Scientist: The target is a VapC family toxin from a type II toxin-antitoxin system of a Bacillota bacterium: MKKAPVTNYLIDTSTLFKRYINEPGTKKLDELFSTAGTFFISALTIVELISNLKRLNQVDGVIDDNTFTALKRTFFSDIDKGAIEIEPVSPLIILTAVEFLKETYITPIDAVQLATMAILQERLGNLVFLSSDHKLLRLAAEKGYATELI

The starting design is a 74-residue minibinder: MEREERRERLERRRELIRETERSLRELKAEFLEAADGEEEREEIEEAFDAQLEVLRDLWEELEEELEEEEEEEQ

Co-folded model of the target and the binder:
């Protein structure tokens, strides 16, 4: 009897944020993480996630210092225990992102996410892009990538 | 043994941050080369400099944790 294929996921910042800050979509994302899937983020997403948490703490005042510290610790624990795998921003991903930036109206950050999807898809084959950004999902779908809205 | 595992995790995180910084600097340089005009270059500079600042803060916090770990091993 064959085992079912393991699904690989690439998560952008908009979706990853929902792991740490309860929003619409958090429950769906948590259910996915409880499955036998493999979850990737770009190394760039580390920086963006921390920047977003810092803004909640230092600009919006929505979370206090203890909460900010605890959320950072939880995030790095997820990385340390392998719940989230990091895809480096390799030279090939950088070149691909620059190509997307020239071809399409897209921000530099979104170009890196899309380039990461392109390179991971070639390596893994069975990859789904998880995002809460409708524009980015549309761009990924136009390139033929599997996508899922969170 | 548990202390050694914690130190190893902190060192892996240090390598991750260092590698990410190198990648962001290269990405910034490539995007600046592709930029069209002064306004776009300024926007790219601001965005990536803010991201590099976040990495610097993380690096400094990590270095403090590693120094504390070494002192406790004395």

What does the site look like?

Colleague: Two binder helices cover a largely hydrophobic target surface, from I46, V47, I50 and F76 across to I94, V98, L101 and P108. The target's K54, K72 and D80 offer salt bridges. All structures and outcomes here are computed rather than measured. Each design is built on and compared with the best so far, the reference.

Scientist: Binder R9 and R13, in helix 1, both form salt bridges with target D80, and R13 also rests on F76. What does R9H/R13I do to binding?

Colleague: It reduces predicted binding. Both new residues touch target F76, and H9 hydrogen-bonds to D80. Binder R12 picks up a salt bridge to D80, but this apparently doesn't replace the original charge pairs.

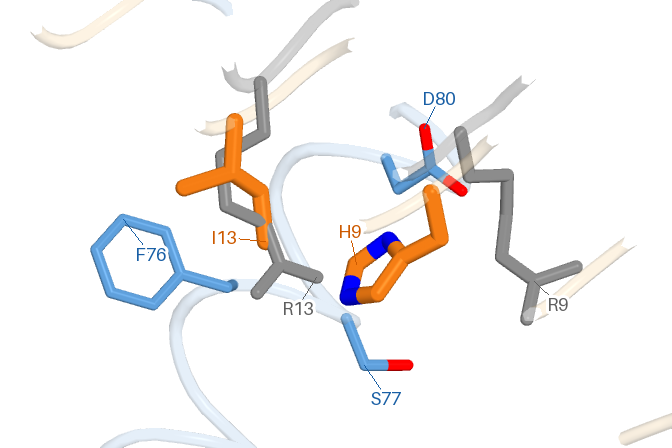
R9H/R13I beside target F76, S77 and D80, with old side chains gray, new ones orange and target residues blue. Dashes in these pictures mark polar contacts in a single prediction; only those that persist from model to model count as bonds in the text.

Scientist: Binder E61, in helix 2, pairs with target K72. Does binding survive R13F/E61R intact?

Colleague: No, it is predicted to weaken sharply. The binder can't be placed reliably, so there are no contacts to interpret. Removing a partner for target D80 while putting a positive charge near K72 is a plausible cause.

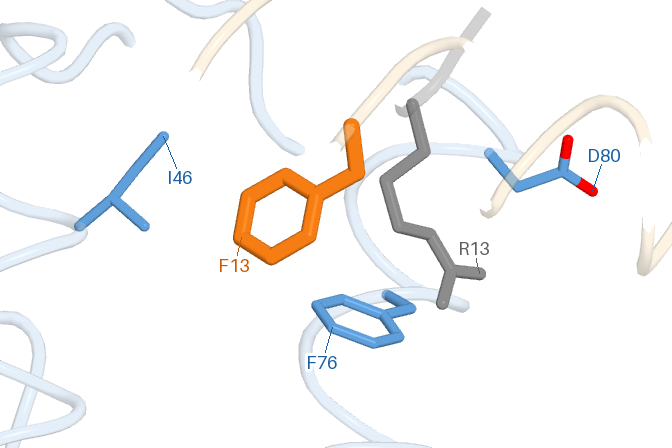
R13F with target I46, F76 and D80.

Scientist: Binder E26, in helix 1, lies against target I94. Does binding rise after E26P/E61D?

Colleague: No, predicted binding falls. P26 still touches target I94 and D61 still pairs with K72, so the contacts don't explain it. Proline may strain the helix, since it cannot donate a backbone hydrogen bond.

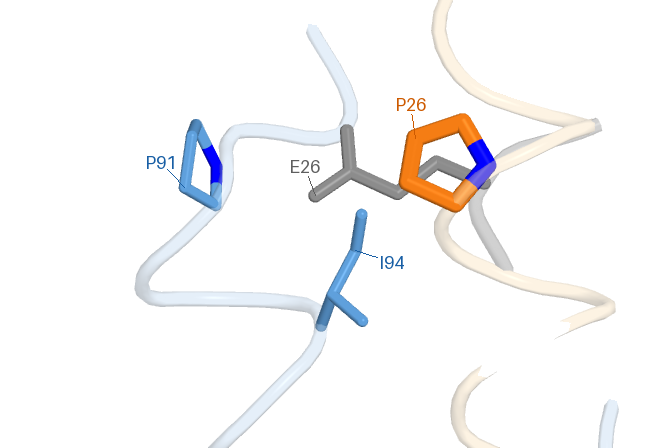
E26P with target P91 and I94.

Scientist: In binder helix 2, E40 has no steady contact and D57 pairs with target K54. Is E40Q/D57E stronger or weaker than the reference?

Colleague: Stronger in the prediction, so it becomes the reference. Q40 grazes target L101, and E57 keeps the K54 bridge. Elsewhere, binder L24 meets target L44 and binder F31 reaches target V112. Glutamate's extra length may suit the bridge, though neither swap can take the credit alone.

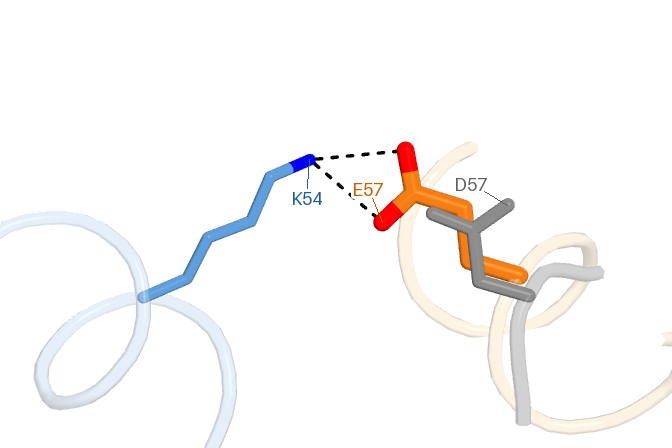
D57E with target K54.

Scientist: Binder R13 now just rests on target F76. F31, in helix 1, nestles among target A97, V98, L101, P108 and V112. What follows from R13E/F31Y?

Colleague: Reduced predicted binding. E13 keeps target F76 but brings a like charge near D80. Y31 hydrogen-bonds to the target backbone at I106 and T107 while losing A97, V98 and V112. Repulsion and poorer hydrophobic packing may both contribute.

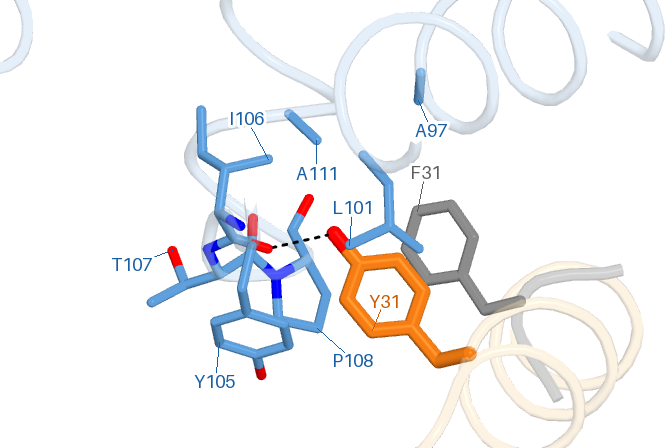
F31Y with target A97, L101, I106, T107 and P108.

Scientist: Binder A34, in helix 1, brushes target V98 and K102, while L58, in helix 2, sits against target I50 and F76. Does binding hold up under A34E/L58F?

Colleague: No, it is predicted to weaken greatly. E34 meets target L101 and K102, and F58 trades target F76 for I46. Binder L16, T20 and L27 each lose packing, suggesting that the larger side chains disturb how helix 1 sits.

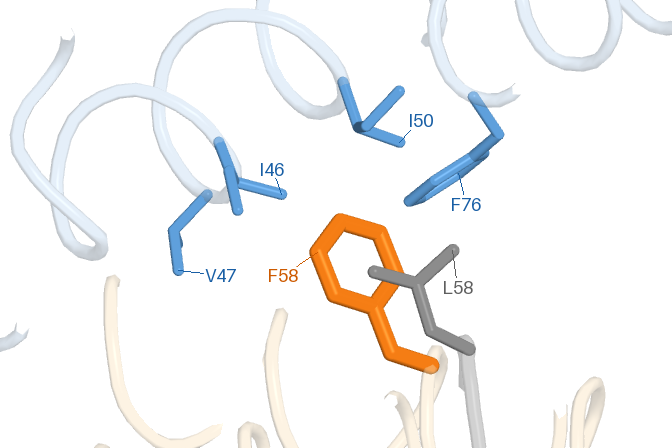
L58F with target I46, V47, I50 and F76.

Scientist: F31L/L58W shrinks the binder residue by target P108 and enlarges the one by I50 and F76. Does binding rise?

Colleague: No, computed binding falls steeply. L31 retains only target P108. W58 touches target I46, I50 and F76, but binder T20 loses target A43, as in the design with F58. Leucine probably underfills its pocket, while tryptophan may crowd the interface.

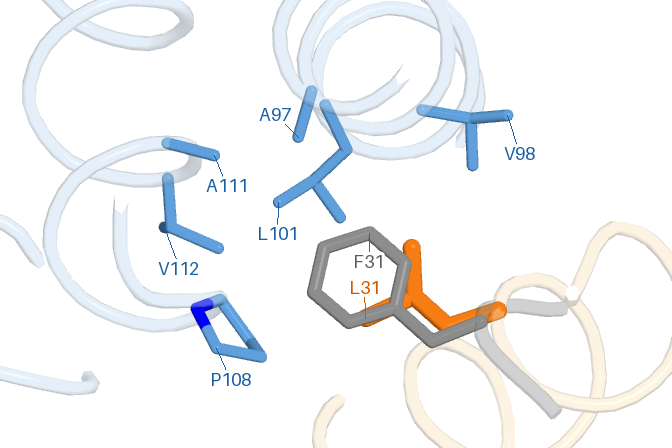
F31L with target A97, V98, L101, P108, A111 and V112.

Scientist: R13K/E61Y changes the binder's partners for target F76 and K72. Stronger or weaker?

Colleague: Much weaker, as modelled. K13 keeps target F76 and pairs with D80, but Y61 only skims K72 and R73. Losing the K72 bridge may matter, even though binder E65 gains one with target R73. Binder F31 also loses target V112.

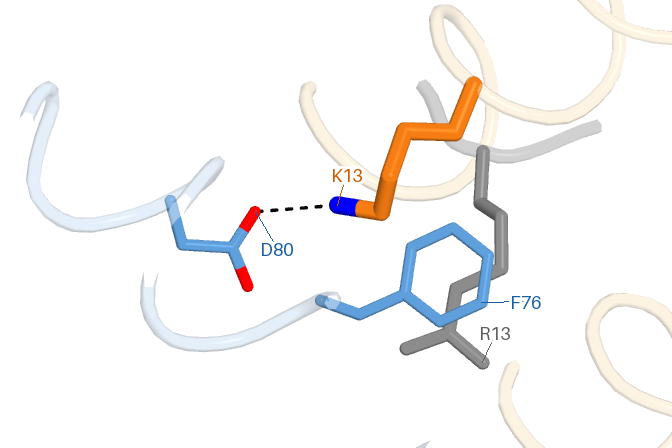
R13K with target F76 and D80.

Scientist: Binder L55, in helix 2, touches target V47. What is the effect of L55M/E61P, which also replaces the partner of target K72?

Colleague: Greatly reduced predicted binding. M55 keeps target V47, but P61 has no lasting contact. A lost salt bridge and a proline within a helix are likely costs, though methionine can't be cleared.

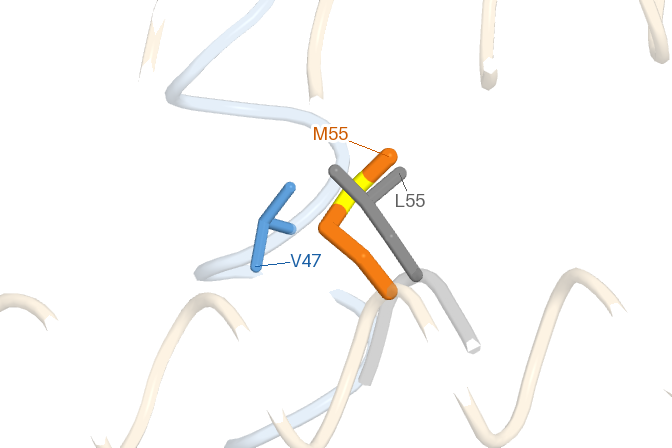
L55M with target V47.

Scientist: Binder T20, in helix 1, rests on target A43, and A34 lightly touches target V98 and K102. Does binding survive T20V/A34E intact?

Colleague: No, it weakens in the prediction. V20 keeps target A43, and E34 lies against V98 and forms a salt bridge with K102. Those contacts look favorable and leave the loss unexplained.

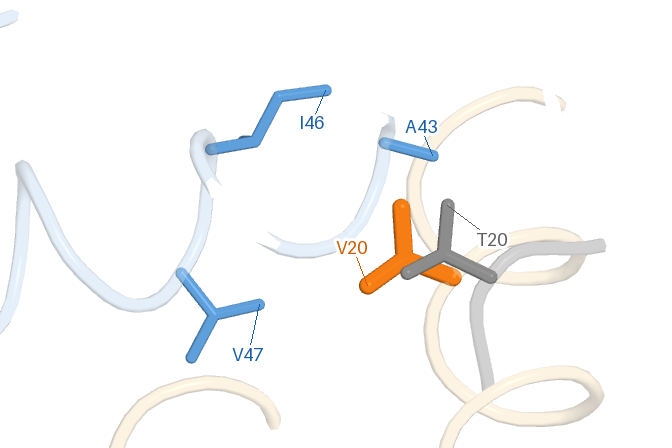
T20V with target A43, I46 and V47.

Scientist: Binder Q51, in helix 2, lies on target V47. Does binding rise with T20M/Q51I?

Colleague: No, it is predicted to fall a long way. Both keep their partners, with M20 adding target I46 and I51 adding target L44. Binder L16 loses its own contact with I46, so methionine may be displacing a neighbor.

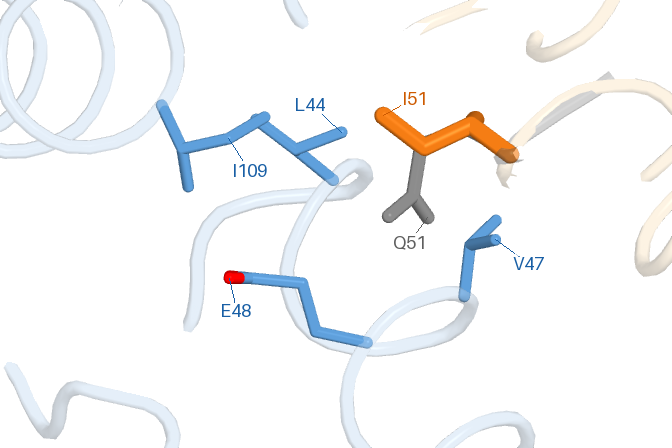
Q51I with target L44, V47, E48 and I109.

Scientist: Binder E43, in helix 2, leans on target P108. Is E43R/Q51S stronger or weaker than the reference?

Colleague: Weaker, by prediction. R43 leaves target P108 and just grazes Y105, while S51 still touches target V47. The lost P108 packing may be the cost.

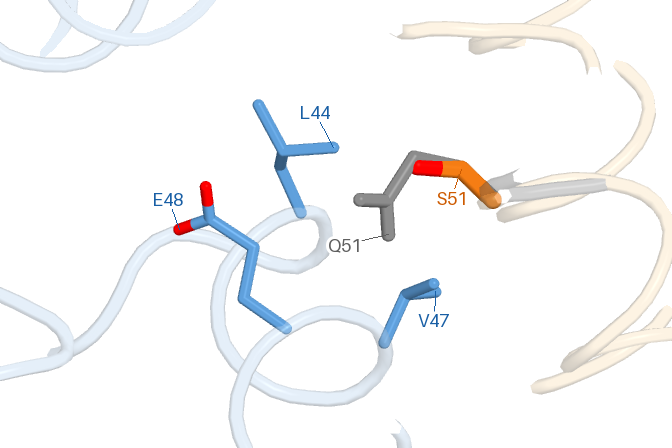
Q51S with target L44, V47 and E48.

Scientist: R13L/E57D changes the residue on target F76 and restores aspartate opposite target K54. What happens to binding?

Colleague: A large predicted reduction. L13 and D57 keep those contacts, and binder R12 pairs with target D80, so the contacts don't account for the drop. It fits a preference for arginine at 13 or glutamate at 57 without separating them.

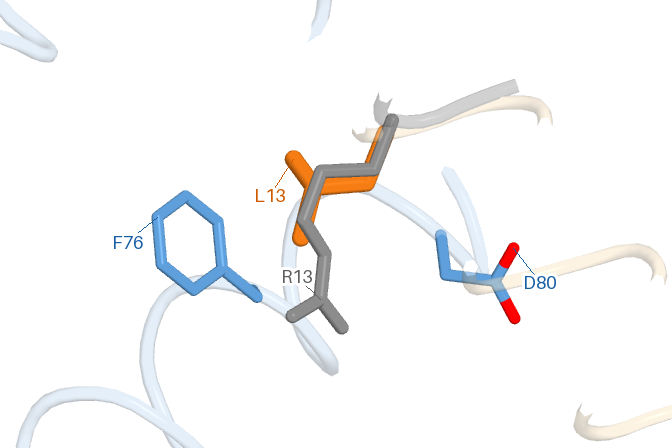
R13L with target F76 and D80.

Scientist: Binder A47, in helix 2, touches target I109, and E26 lies on target I94. Does binding survive E26Q/A47Y?

Colleague: Yes, and it is predicted to improve, making this the reference. Q26 keeps target I94. Y47 spreads across target L44, E48 and P108 and hydrogen-bonds to E48, although binder F31 loses target V112. Tyrosine's ring and hydroxyl plausibly suit this mixed nonpolar and acidic patch, but Q26 may contribute too.

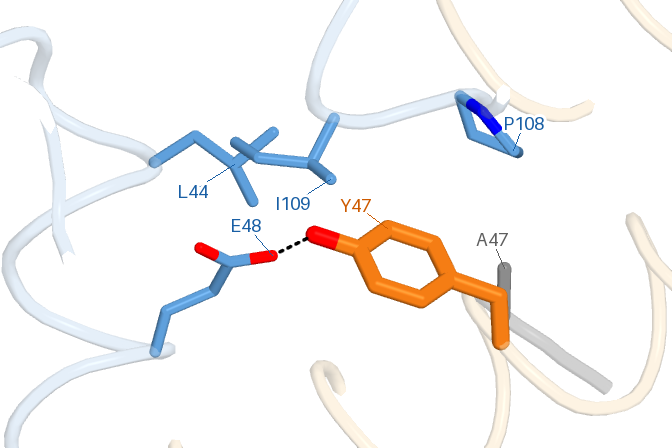
A47Y with target L44, E48, P108 and I109.

Scientist: Binder I17, in helix 1, and A50, in helix 2, make no consistent target contact. Does binding rise after I17V/A50G?

Colleague: No, predicted binding stays about flat, and the reference stands. Neither new residue engages the target, which is probably why.

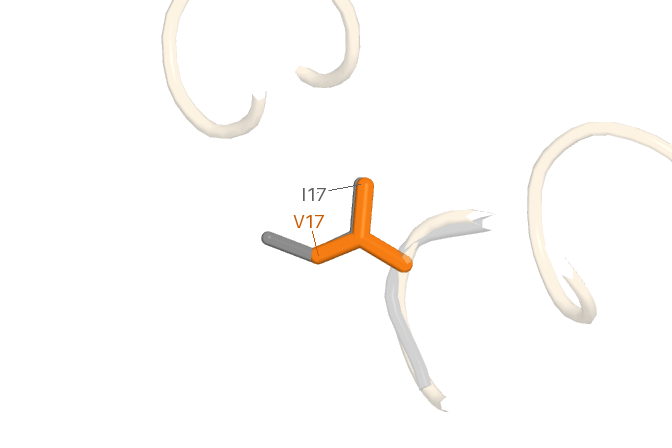
I17V, with no target residue near enough to show.

Scientist: Binder A34 now brushes target V98, L101 and K102, and Q51 still lies on target V47. Is A34V/Q51A stronger or weaker?

Colleague: Neither, it is modelled about on par and isn't kept. V34 sits more firmly on target V98 and K102, while A51 hardly reaches target V47. A gain and a loss could cancel, or both could be minor.

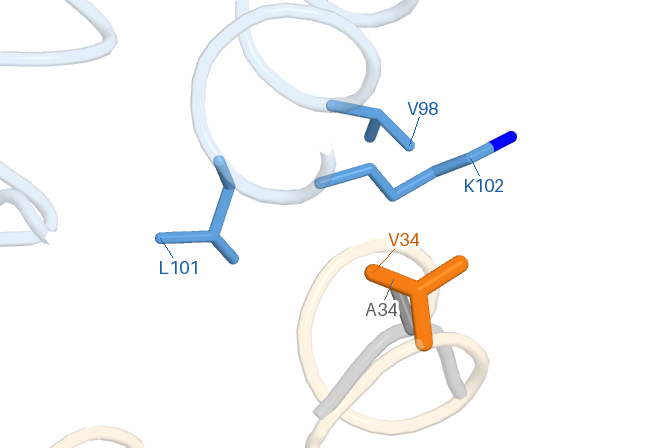
A34V with target V98, L101 and K102.

Scientist: Binder V54, in helix 2, contacts target V47, I50 and S51. What does A34V/V54I do?

Colleague: Predicted binding is essentially unaltered, so the reference stays. V34 again meets target V98 and K102, and I54 keeps valine's partners. A little extra bulk seems tolerated without helping.

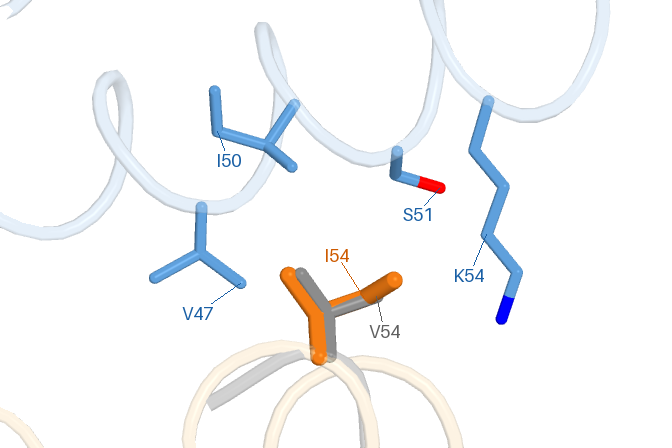
V54I with target V47, I50, S51 and K54.

Scientist: Which design is best overall?

Colleague: The one carrying E26Q/E40Q/A47Y/D57E, which has a confidently modelled interface and is predicted to bind far better than the start: MEREERRERLERRRELIRETERSLRQLKAEFLEAADGEEQREEIEEYFDAQLEVLRELWEELEEELEEEEEEEQ

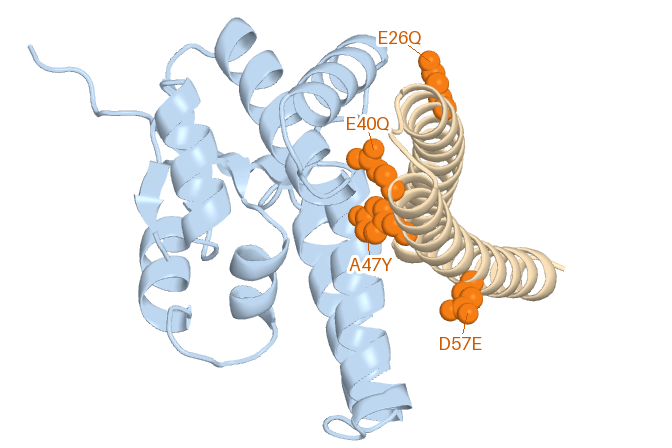
The final complex, with the target pale blue, the binder pale orange and the side chains changed from the start as orange spheres.

Scientist: So what does this target want from a binder?

Colleague: The predictions favor a fitted hydrophobic core: binder L16, L24, L27, V54 and L55, with phenylalanine at 31 by target L101 and P108, and leucine at 58 against target I50 and F76. They favor keeping the small T20 against target A43, and tyrosine at 47 reaching target E48. Binder S23, never varied, hydrogen-bonds to the backbone of target V89. Around the core they favor complementary charges: arginines at 9 and 13 for target D80, and glutamates at 57 and 61 for target K54 and K72.

They disfavor designs that replace binder R13, F31 or E61, or that put an aromatic ring at 58, glutamate at 34 or proline in a helix. Added contacts alone don't ensure better predicted binding. Because the swaps come in pairs, each single-position preference remains an inference.